A binder for this site has to satisfy mixed chemistry, since greasy side chains, exposed backbone and acidic groups lie close together on helices, strands and loops. Burying the nonpolar parts pays, but polar groups that give up water need new partners. Our target is an ABM domain-containing protein from a Chloroflexota bacterium, and our binder is a helical miniprotein of 63 residues. Every structure and binding effect here, however plausible, is computed and has not been measured.

The target sequence: MIVRALRLRVARPRVATFNALMRRQLALMREQPGLIYVRLARRILGDGGEEAILFEEWADADSLYAWVGPRLTEPRLVAGARELTEEIAVAHYEMLPEEGERDDAVDDQLPADVATPEFEGRAPGG

The starting binder: SLVPGFADLEEETLAALPRQDSIGARNMLEFRRAAIANPGSVPEDEIRFVYRQMRKFVRKHRR

In silico complex, binder last:
């Protein structure tokens, strides 16, 4: 499973319109094959603007990258939503297994005698 | 800068596609080509993430 997180910042005058567009975004995304979970969370800032997180959980990279398209690190938002933001950051994470869950992602880990150097991690994992 | 071995995955990914026609895998290939053509356009940590996902695709569909 893959987590895709969008961290967004929206100025006070644009918050109401942004949140309305994001309801459409969530409705569209819930129809996407391989999306397990999607939620929007927010923090209200001192100036009345908002910082938001769009949290997306995808079954696999195939489903996620079919949704996102070839610009894998770019946000994919409904028309108009991106223009209402001051800042967007996209990051991806592998979901770690819970206790008792199978770990199905381990085949390409580094051999025990070849560790990725801290801050140099340029060698392929093998 | 690119992750070593990222450039080599194209042939293996293409070889895996006939068994699993994957829009996601085709998008990973296009991302790889763009990252090579325009170094520095994408953070290295995101390139490493995609490299890992391409390796998993190849391994899953080679069997």
């Amino acid at each position: 499973m893959i987590v895709r997180a969008l961290r967004l910042r929206v100025a006070r005058p644009r918050v109401a319109t942004f949140n309305a567009l994001m309801r459409r975004q969530l409705a569209l995304m819930r129809e996407q094959p391989g999306l397990i979970y999607v939620r929007l969370a927010r923090r209200i800032l001192g100036d009345g603007g908002e910082e938001a997180i769009l949290f997306e959980e995808w079954a696999d990279a195939d489903s996620l990258y079919a949704w996102v398209g070839p610009r894998l690190t770019e946000p994919r938002l409904v028309a108009g939503a991106r223009e209402l933001t001051e800042e967007i950051a996209v990051a991806h994470y592998e979901m770690l297994p819970e206790e008792g869950e199978r770990d199905d992602a381990v085949d390409d880990q580094l051999p025990a005698d070849v560790a990725t150097p801290e801050f140099e991690g340029r060698a392929p994992g093998g | 800068s690119l992750v070593p071995g990222f450039a080599d995955l194209e042939e293996e990914t293409l070889a895996a596609l006939p068994r699993q026609d994957s829009i996601g895998a085709r998008n990973m290939l296009e991302f790889r080509r763009a990252a090579i053509a325009n170094p520095g356009s994408v953070p290295e940590d995101e390139i490493r993430f995609v490299y890992r996902q391409m390796r998993k695709f190849v391994r899953k569909h080679r069997r």

## Variant 1: Positions 30 and 52

We begin with binder edits E30D and R52K, and according to the prediction, the variant binds worse than the starting design. In that design, E30 on helix 2 rests against target P70, and R52 on helix 3 forms a salt bridge with target E94. Both edits keep the charge but shorten the reach. With no reliable pose for the variant, we cannot say which matters, and we keep the original.

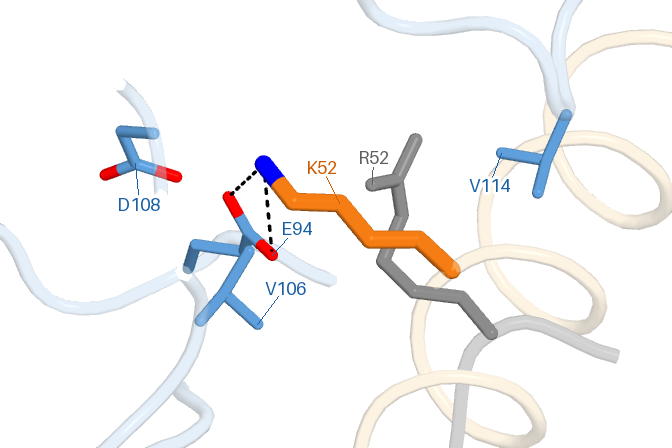
R52K near target E94, V106, D108 and V114, with the old side chain gray, the new one orange and target residues blue. The close-ups each come from a single predicted structure, whose polar contacts are dashed; the text goes by what most predictions agree on, which may be fewer bonds.

## Variant 2: Positions 31, 50 and 55

Next come F31E, V50I and R55Q, and the modelled hold on the target becomes far tighter. Binder F31 simply lay against target L72. As the pose shifts, its replacement packs along target Y65, P70, R71 and L72, hydrogen-bonding to Y65 and the L72 backbone. Position 50 trades target L72 for a graze of Y65, while Q55 settles against target D108, which R55 only brushed. A carboxylate plausibly suits this loop's polar groups, though it is not tested alone. All three edits go forward.

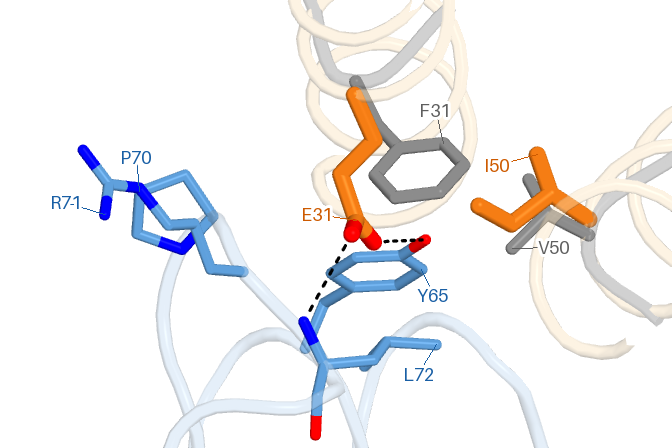
F31E and V50I beside target Y65, P70, R71 and L72, with the old binder laid onto the new pose.

## Variant 3: Positions 16, 44 and 49

With A16L, E44D and F49L, we probably have a better binder, the model says. Position 16, on helix 1, has no lasting target contact either way, and position 44 goes from packing against target A115 to skimming P117. At 49, leucine keeps target H92 and Y93, gives up I2 and L72, and adds E94. The smaller side chain may sit more easily on this strand, but the credit is shared. This becomes the best design so far.

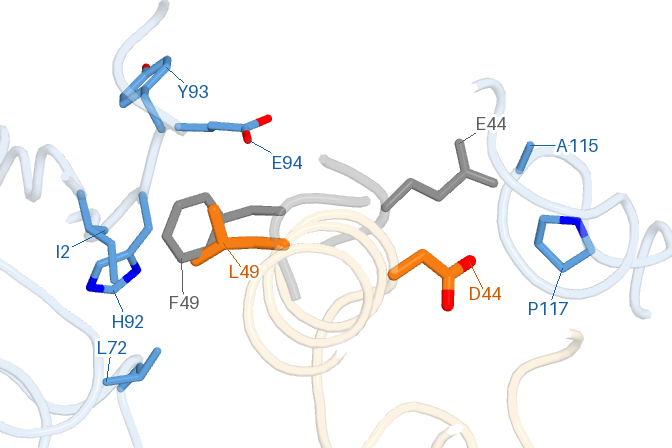
F49L and E44D among target I2, L72, H92, Y93, E94, A115 and P117.

## Variant 4: Position 3

As a result of V3P, predicted affinity falls sharply. Binder V3, in the opening loop, lies against target D108 and P111, whereas the proline variant finds no dependable pose. Proline restricts the backbone and removes its NH, which may leave this loop a poor shape. We keep valine.

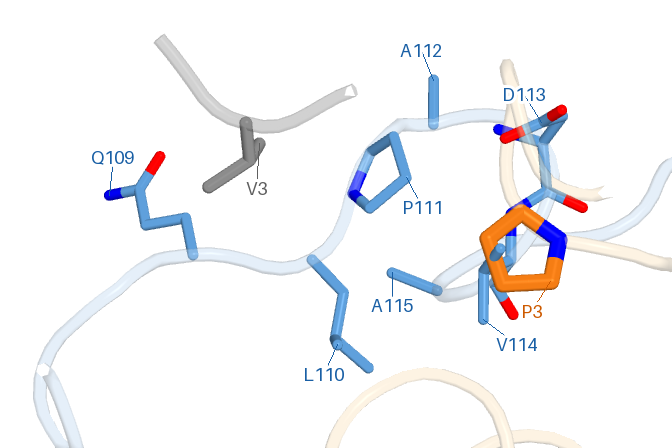
V3P laid onto the earlier pose, beside target residues Q109 through A115.

## Variant 5: Positions 27 and 53

The N27F and Q53W variant is predicted to bind worse than the best design so far. Binder N27 touched target Y65, and phenylalanine adds G69 and P70. Binder Q53 touched target I2, and tryptophan adds A61, Y65 and L72. Elsewhere, however, binder M28 loses target A61 and binder E46 loses target T73. The rings may gain their contacts at their neighbors' expense, and we keep neither.

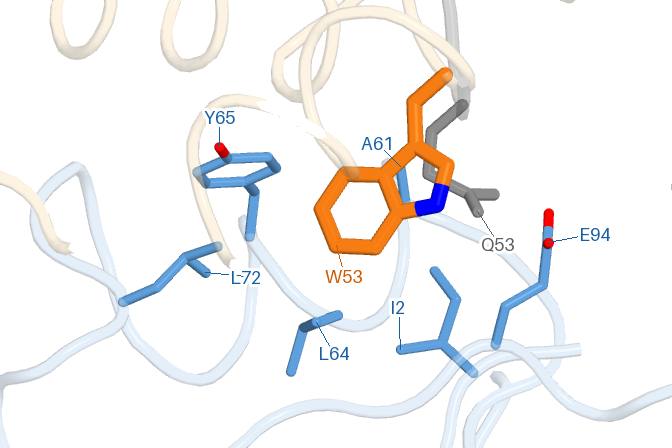
Q53W among target I2, A61, L64, Y65, L72 and E94.

## Variant 6: Position 22

Now take S22Y, which leaves the computed grip much looser. Binder S22, in the loop before helix 2, hydrogen-bonds to target D62, and with tyrosine no convincing pose emerges. Both have a hydroxyl, but tyrosine carries it at the end of a bulky ring, probably too far out for that bond. Serine stays.

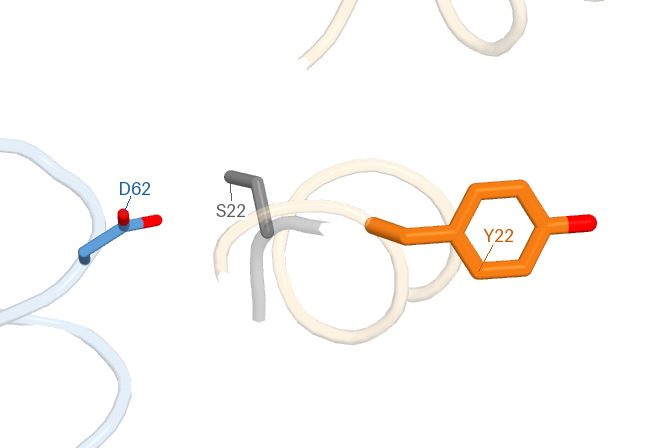
S22Y laid onto the earlier pose, beside target D62.

## Variant 7: Positions 3, 4 and 31

Combine V3L, P4V and E31R, and we expect a far worse binder. Binder positions 3 and 4 both let go of target P111. Position 31 loses its hydrogen bonds to target Y65 and L72 and now brings a positive charge close to target R71. Binder E46 also loses its bond to target H92. Repulsion is a reasonable suspect, though the loop edits may contribute, and we drop all three.

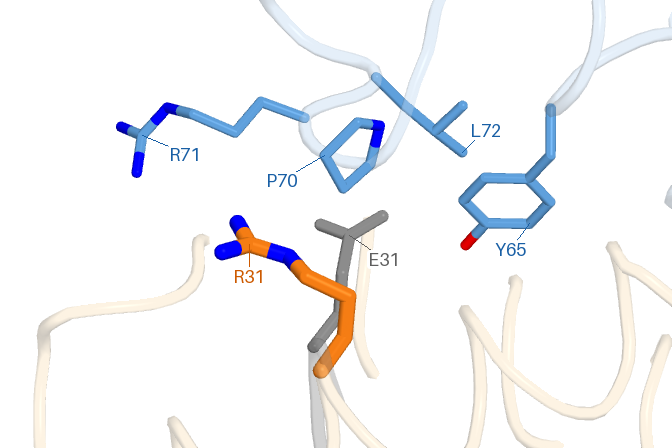
E31R beside target Y65, P70, R71 and L72.

## Variant 8: Position 32

With R32L alone, modelled affinity increases. Neither side chain at this helix 2 position holds a steady contact with the target, so the effect appears indirect. The pose shifts, bringing binder E31 onto target P70, E46 onto A91 and I50 onto L72, while binder V3, F6 and P43 each lose packing. Why leucine causes that shift is unclear, but we carry it forward.

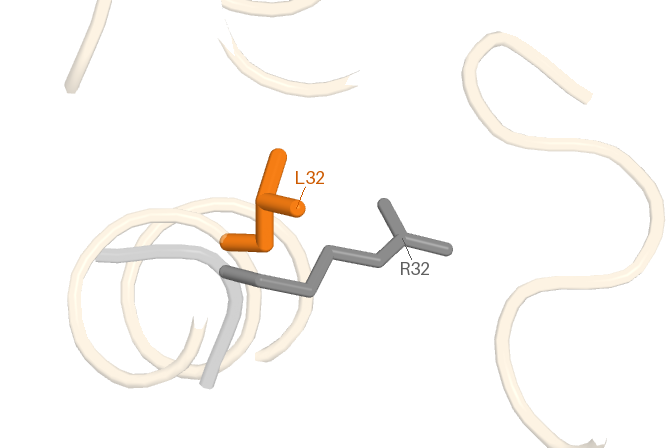
R32L, with no target residue close enough to draw.

## Variant 9: Positions 50 and 59

For I50M with R59I, the prediction is much poorer binding than the best design so far. Binder position 50 moves from target L72 to P70, and position 59 loses its faint touch on target A105 and V106. In the shifted pose, binder K56 also loses its salt bridge to target D103. Either edit could be unsettling helix 3, and both are set aside.

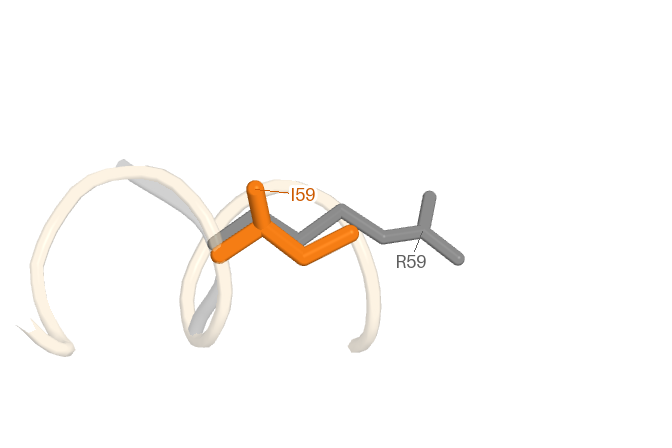
R59I, with the old binder laid onto the new pose and no target residue near enough to show.

## Variant 10: Positions 28 and 52

Here the edits are M28F and R52L, and the predicted hold is far looser. Phenylalanine meets the same target residues as methionine, A61 and Y65, but the pose moves. Binder R52 formed salt bridges with target E94 and D108, whereas leucine merely grazes V114. Leaving those acids without this partner is a likely cost, although the new ring may share the blame. Neither edit stays.

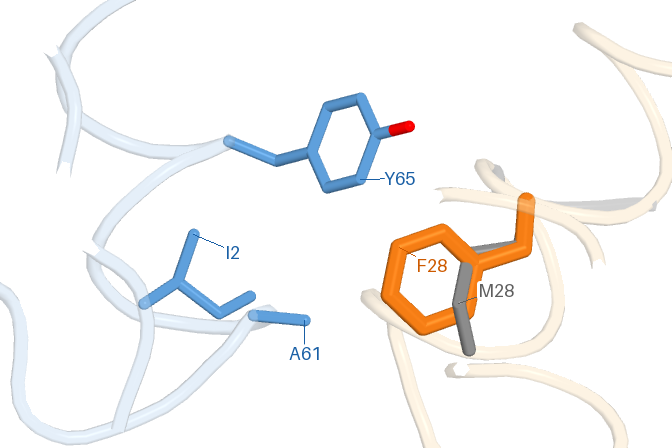
M28F near target I2, A61 and Y65, with the old binder laid onto the new pose.

## Variant 11: Positions 43 and 56

P43L with K56L probably makes a much worse binder, by the calculation. In the binder's loop, position 43 gives up only a light touch on target T73. On helix 3, K56 bridged to target E94 and D103 and packed against A105, while leucine scarcely reaches E94. The lost charge seems the likelier cause, though removing proline could also loosen the loop. We discard the pair.

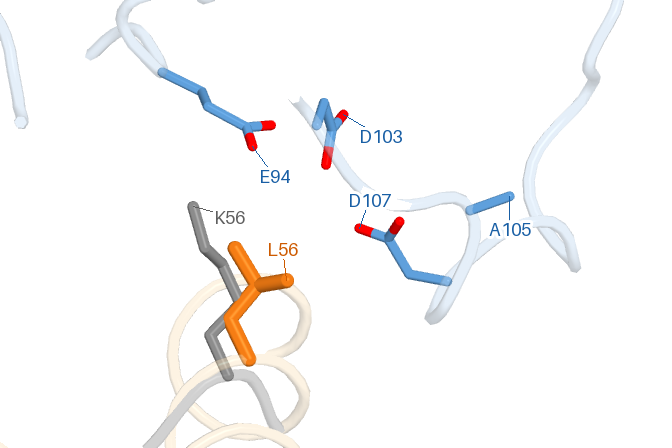
K56L near target E94, D103, A105 and D107.

## Variant 12: Positions 28, 31 and 52

Following M28Q, E31R and R52Y, computed affinity drops steeply. There is no trustworthy pose, so we reason from what is removed: methionine against target A61 and Y65, glutamate bonded to target Y65 and L72, and arginine paired with target E94 and D108. Any of these losses could matter, and the best design so far stands.

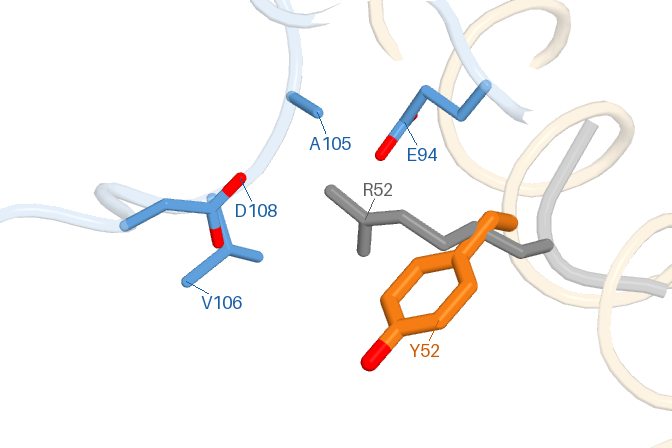
R52Y laid onto the earlier pose, near target E94, A105, V106 and D108.

## Variant 13: Positions 31, 34 and 53

The model has the E31L, A34E and Q53M variant binding far worse. Binder L31 still packs against target Y65 and R71 but cannot make glutamate's hydrogen bonds. Position 34 stays out of contact, and methionine at 53 extends from target I2 to A61 and Y65. The pose shifts, and binder E46 loses its bonds to target H92. The added packing apparently cannot repay the lost polar contacts, so we move on without these edits.

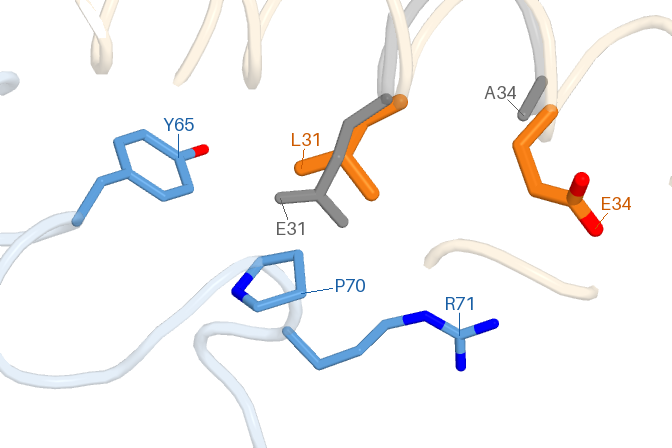
E31L and A34E with target Y65, P70 and R71, the old binder laid onto the new pose.

## Variant 14: Positions 31, 52 and 56

Make the edits E31I, R52L and K56Y, and the expected grip slackens greatly. Gone are the binder's charged partners for the target loop around R71 and for target E94, D103 and D108. No credible pose results, which fits a need for those polar interactions without ranking them. We keep the charged residues.

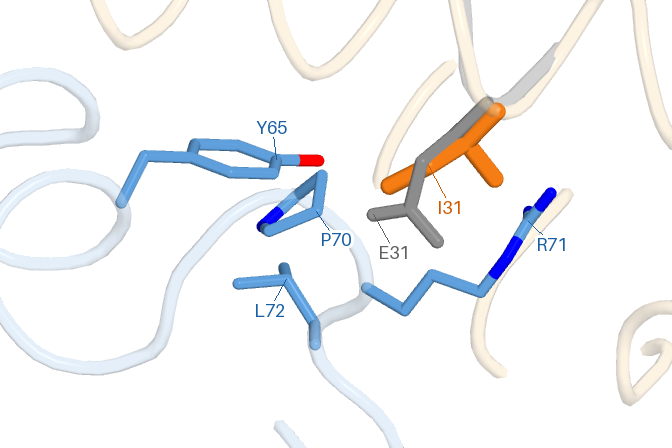
E31I laid onto the earlier pose, beside target Y65, P70, R71 and L72.

## Variant 15: Positions 24, 31 and 60

G24D, E31K and K60F together are predicted to give a far weaker binder. Binder G24 bonded through its backbone to target D62, and aspartate would put one acid beside another. Lysine at 31 would face target R71, while binder K60 only brushed target D104. Like charges may repel at either of the first two positions, but no firm pose confirms it. None is kept.

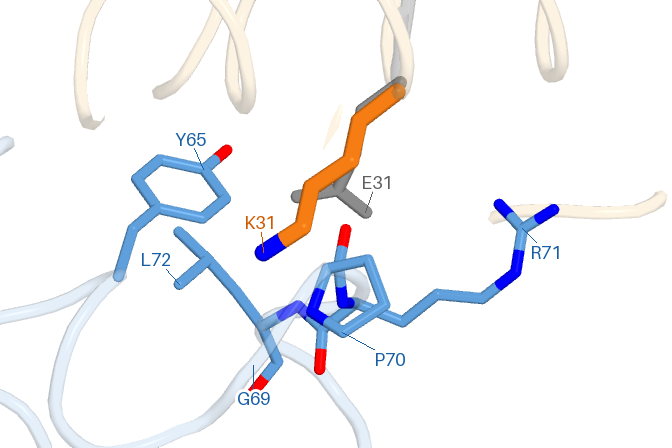
E31K laid onto the earlier pose, near target Y65, G69, P70, R71 and L72.

## Variant 16: Positions 20 and 30

With Q20V and E30A, predicted affinity rises. Neither binder position, one in a loop and the other on helix 2, steadily touches the target before or after, so contacts do not explain the gain. Alanine favors helices and might steady this one, but that is conjecture. Both edits join the best design so far.

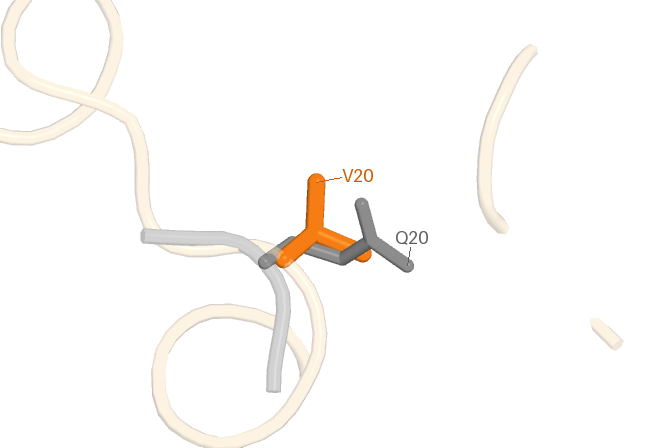
Q20V, with no target residue within drawing range.

## Variant 17: Positions 31, 49 and 50

According to the model, E31Y, L49M and I50L bind the target far less well. Binder L49 lay on target H92 and Y93, and binder I50 on target L72, and their replacements remain hydrophobic. Losing the carboxylate that bonds to target Y65 and L72 is the larger chemical change, but without a settled pose it is only a suspect. We leave all three behind.

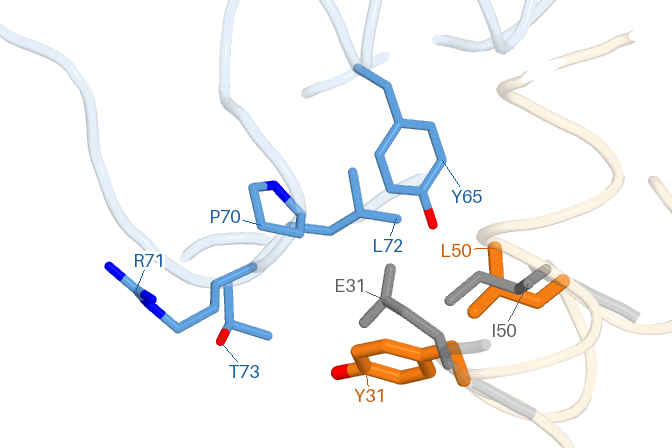
E31Y and I50L near target Y65, P70, R71, L72 and T73.

## Variant 18: Positions 23 and 28

With I23A and M28H, the computed hold is looser. Binder I23 packed against target D62 and bonded to it through the backbone, whereas alanine hardly touches it. Histidine keeps methionine's contacts with target A61 and Y65 and adds a hydrogen bond to Y65, but binder I50 slips off target L72. The new bond evidently does not offset the losses, and we decline both edits.

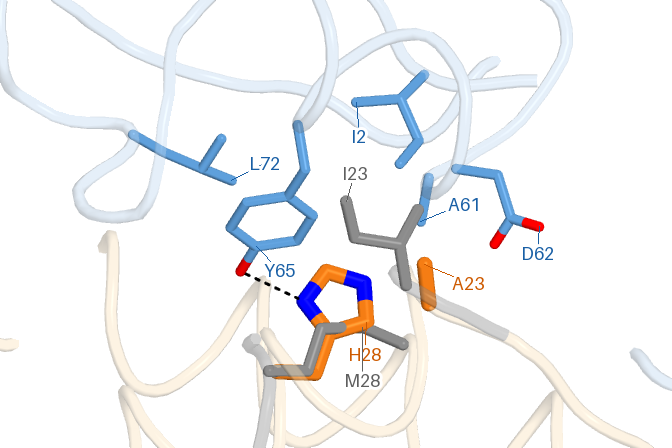
M28H and I23A among target I2, A61, D62, Y65 and L72.

## What this target wants

The best design overall is variant 16, carrying A16L, Q20V, E30A, F31E, R32L, E44D, F49L, V50I and R55Q. It has a confidently modelled interface and is predicted to bind far better than the start.

Its sequence: SLVPGFADLEEETLALLPRVDSIGARNMLAELRAAIANPGSVPDDEIRLIYRQMQKFVRKHRR

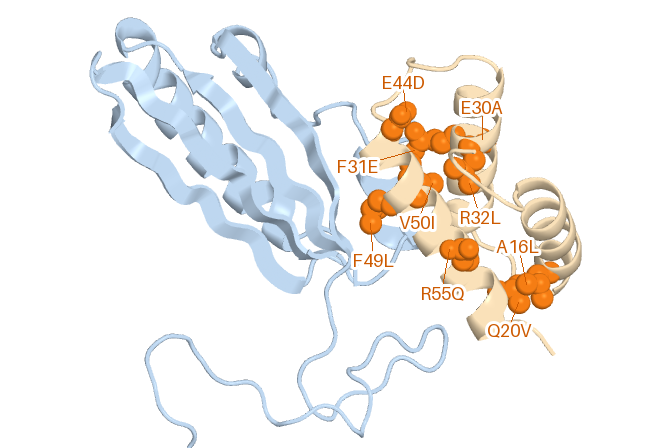
The whole final complex, target pale blue and binder pale orange, with side chains that differ from the start as orange spheres.

The predictions favor well-placed polar groups with modest hydrophobic packing between them, though most edits came in groups, which limits what we can pin on one position. At target D62, they favor a small hydroxyl at binder position 22 and backbone hydrogen bonds from I23 and G24. At position 31 they favor glutamate, bonding to target Y65 and the L72 backbone beside R71. Every variant that replaces it is predicted to bind far worse, although each has other edits too.

On helix 3, binder E46 bonds to target H92, and the positive charges of binder R52 and K56 meet target E94, D103 and D108. The favored packing is aliphatic: binder M28 on target A61 and Y65, L49 on H92 and Y93, and I50 on L72. Away from the interface, leucine at 32 is favored for reasons that remain unclear.

The predictions argue against proline at binder position 3, tyrosine at 22, a positive charge facing target R71, and uncharged replacements facing the target's acids. They also caution against adding rings at both 27 and 53, where more contact comes with weaker predicted binding.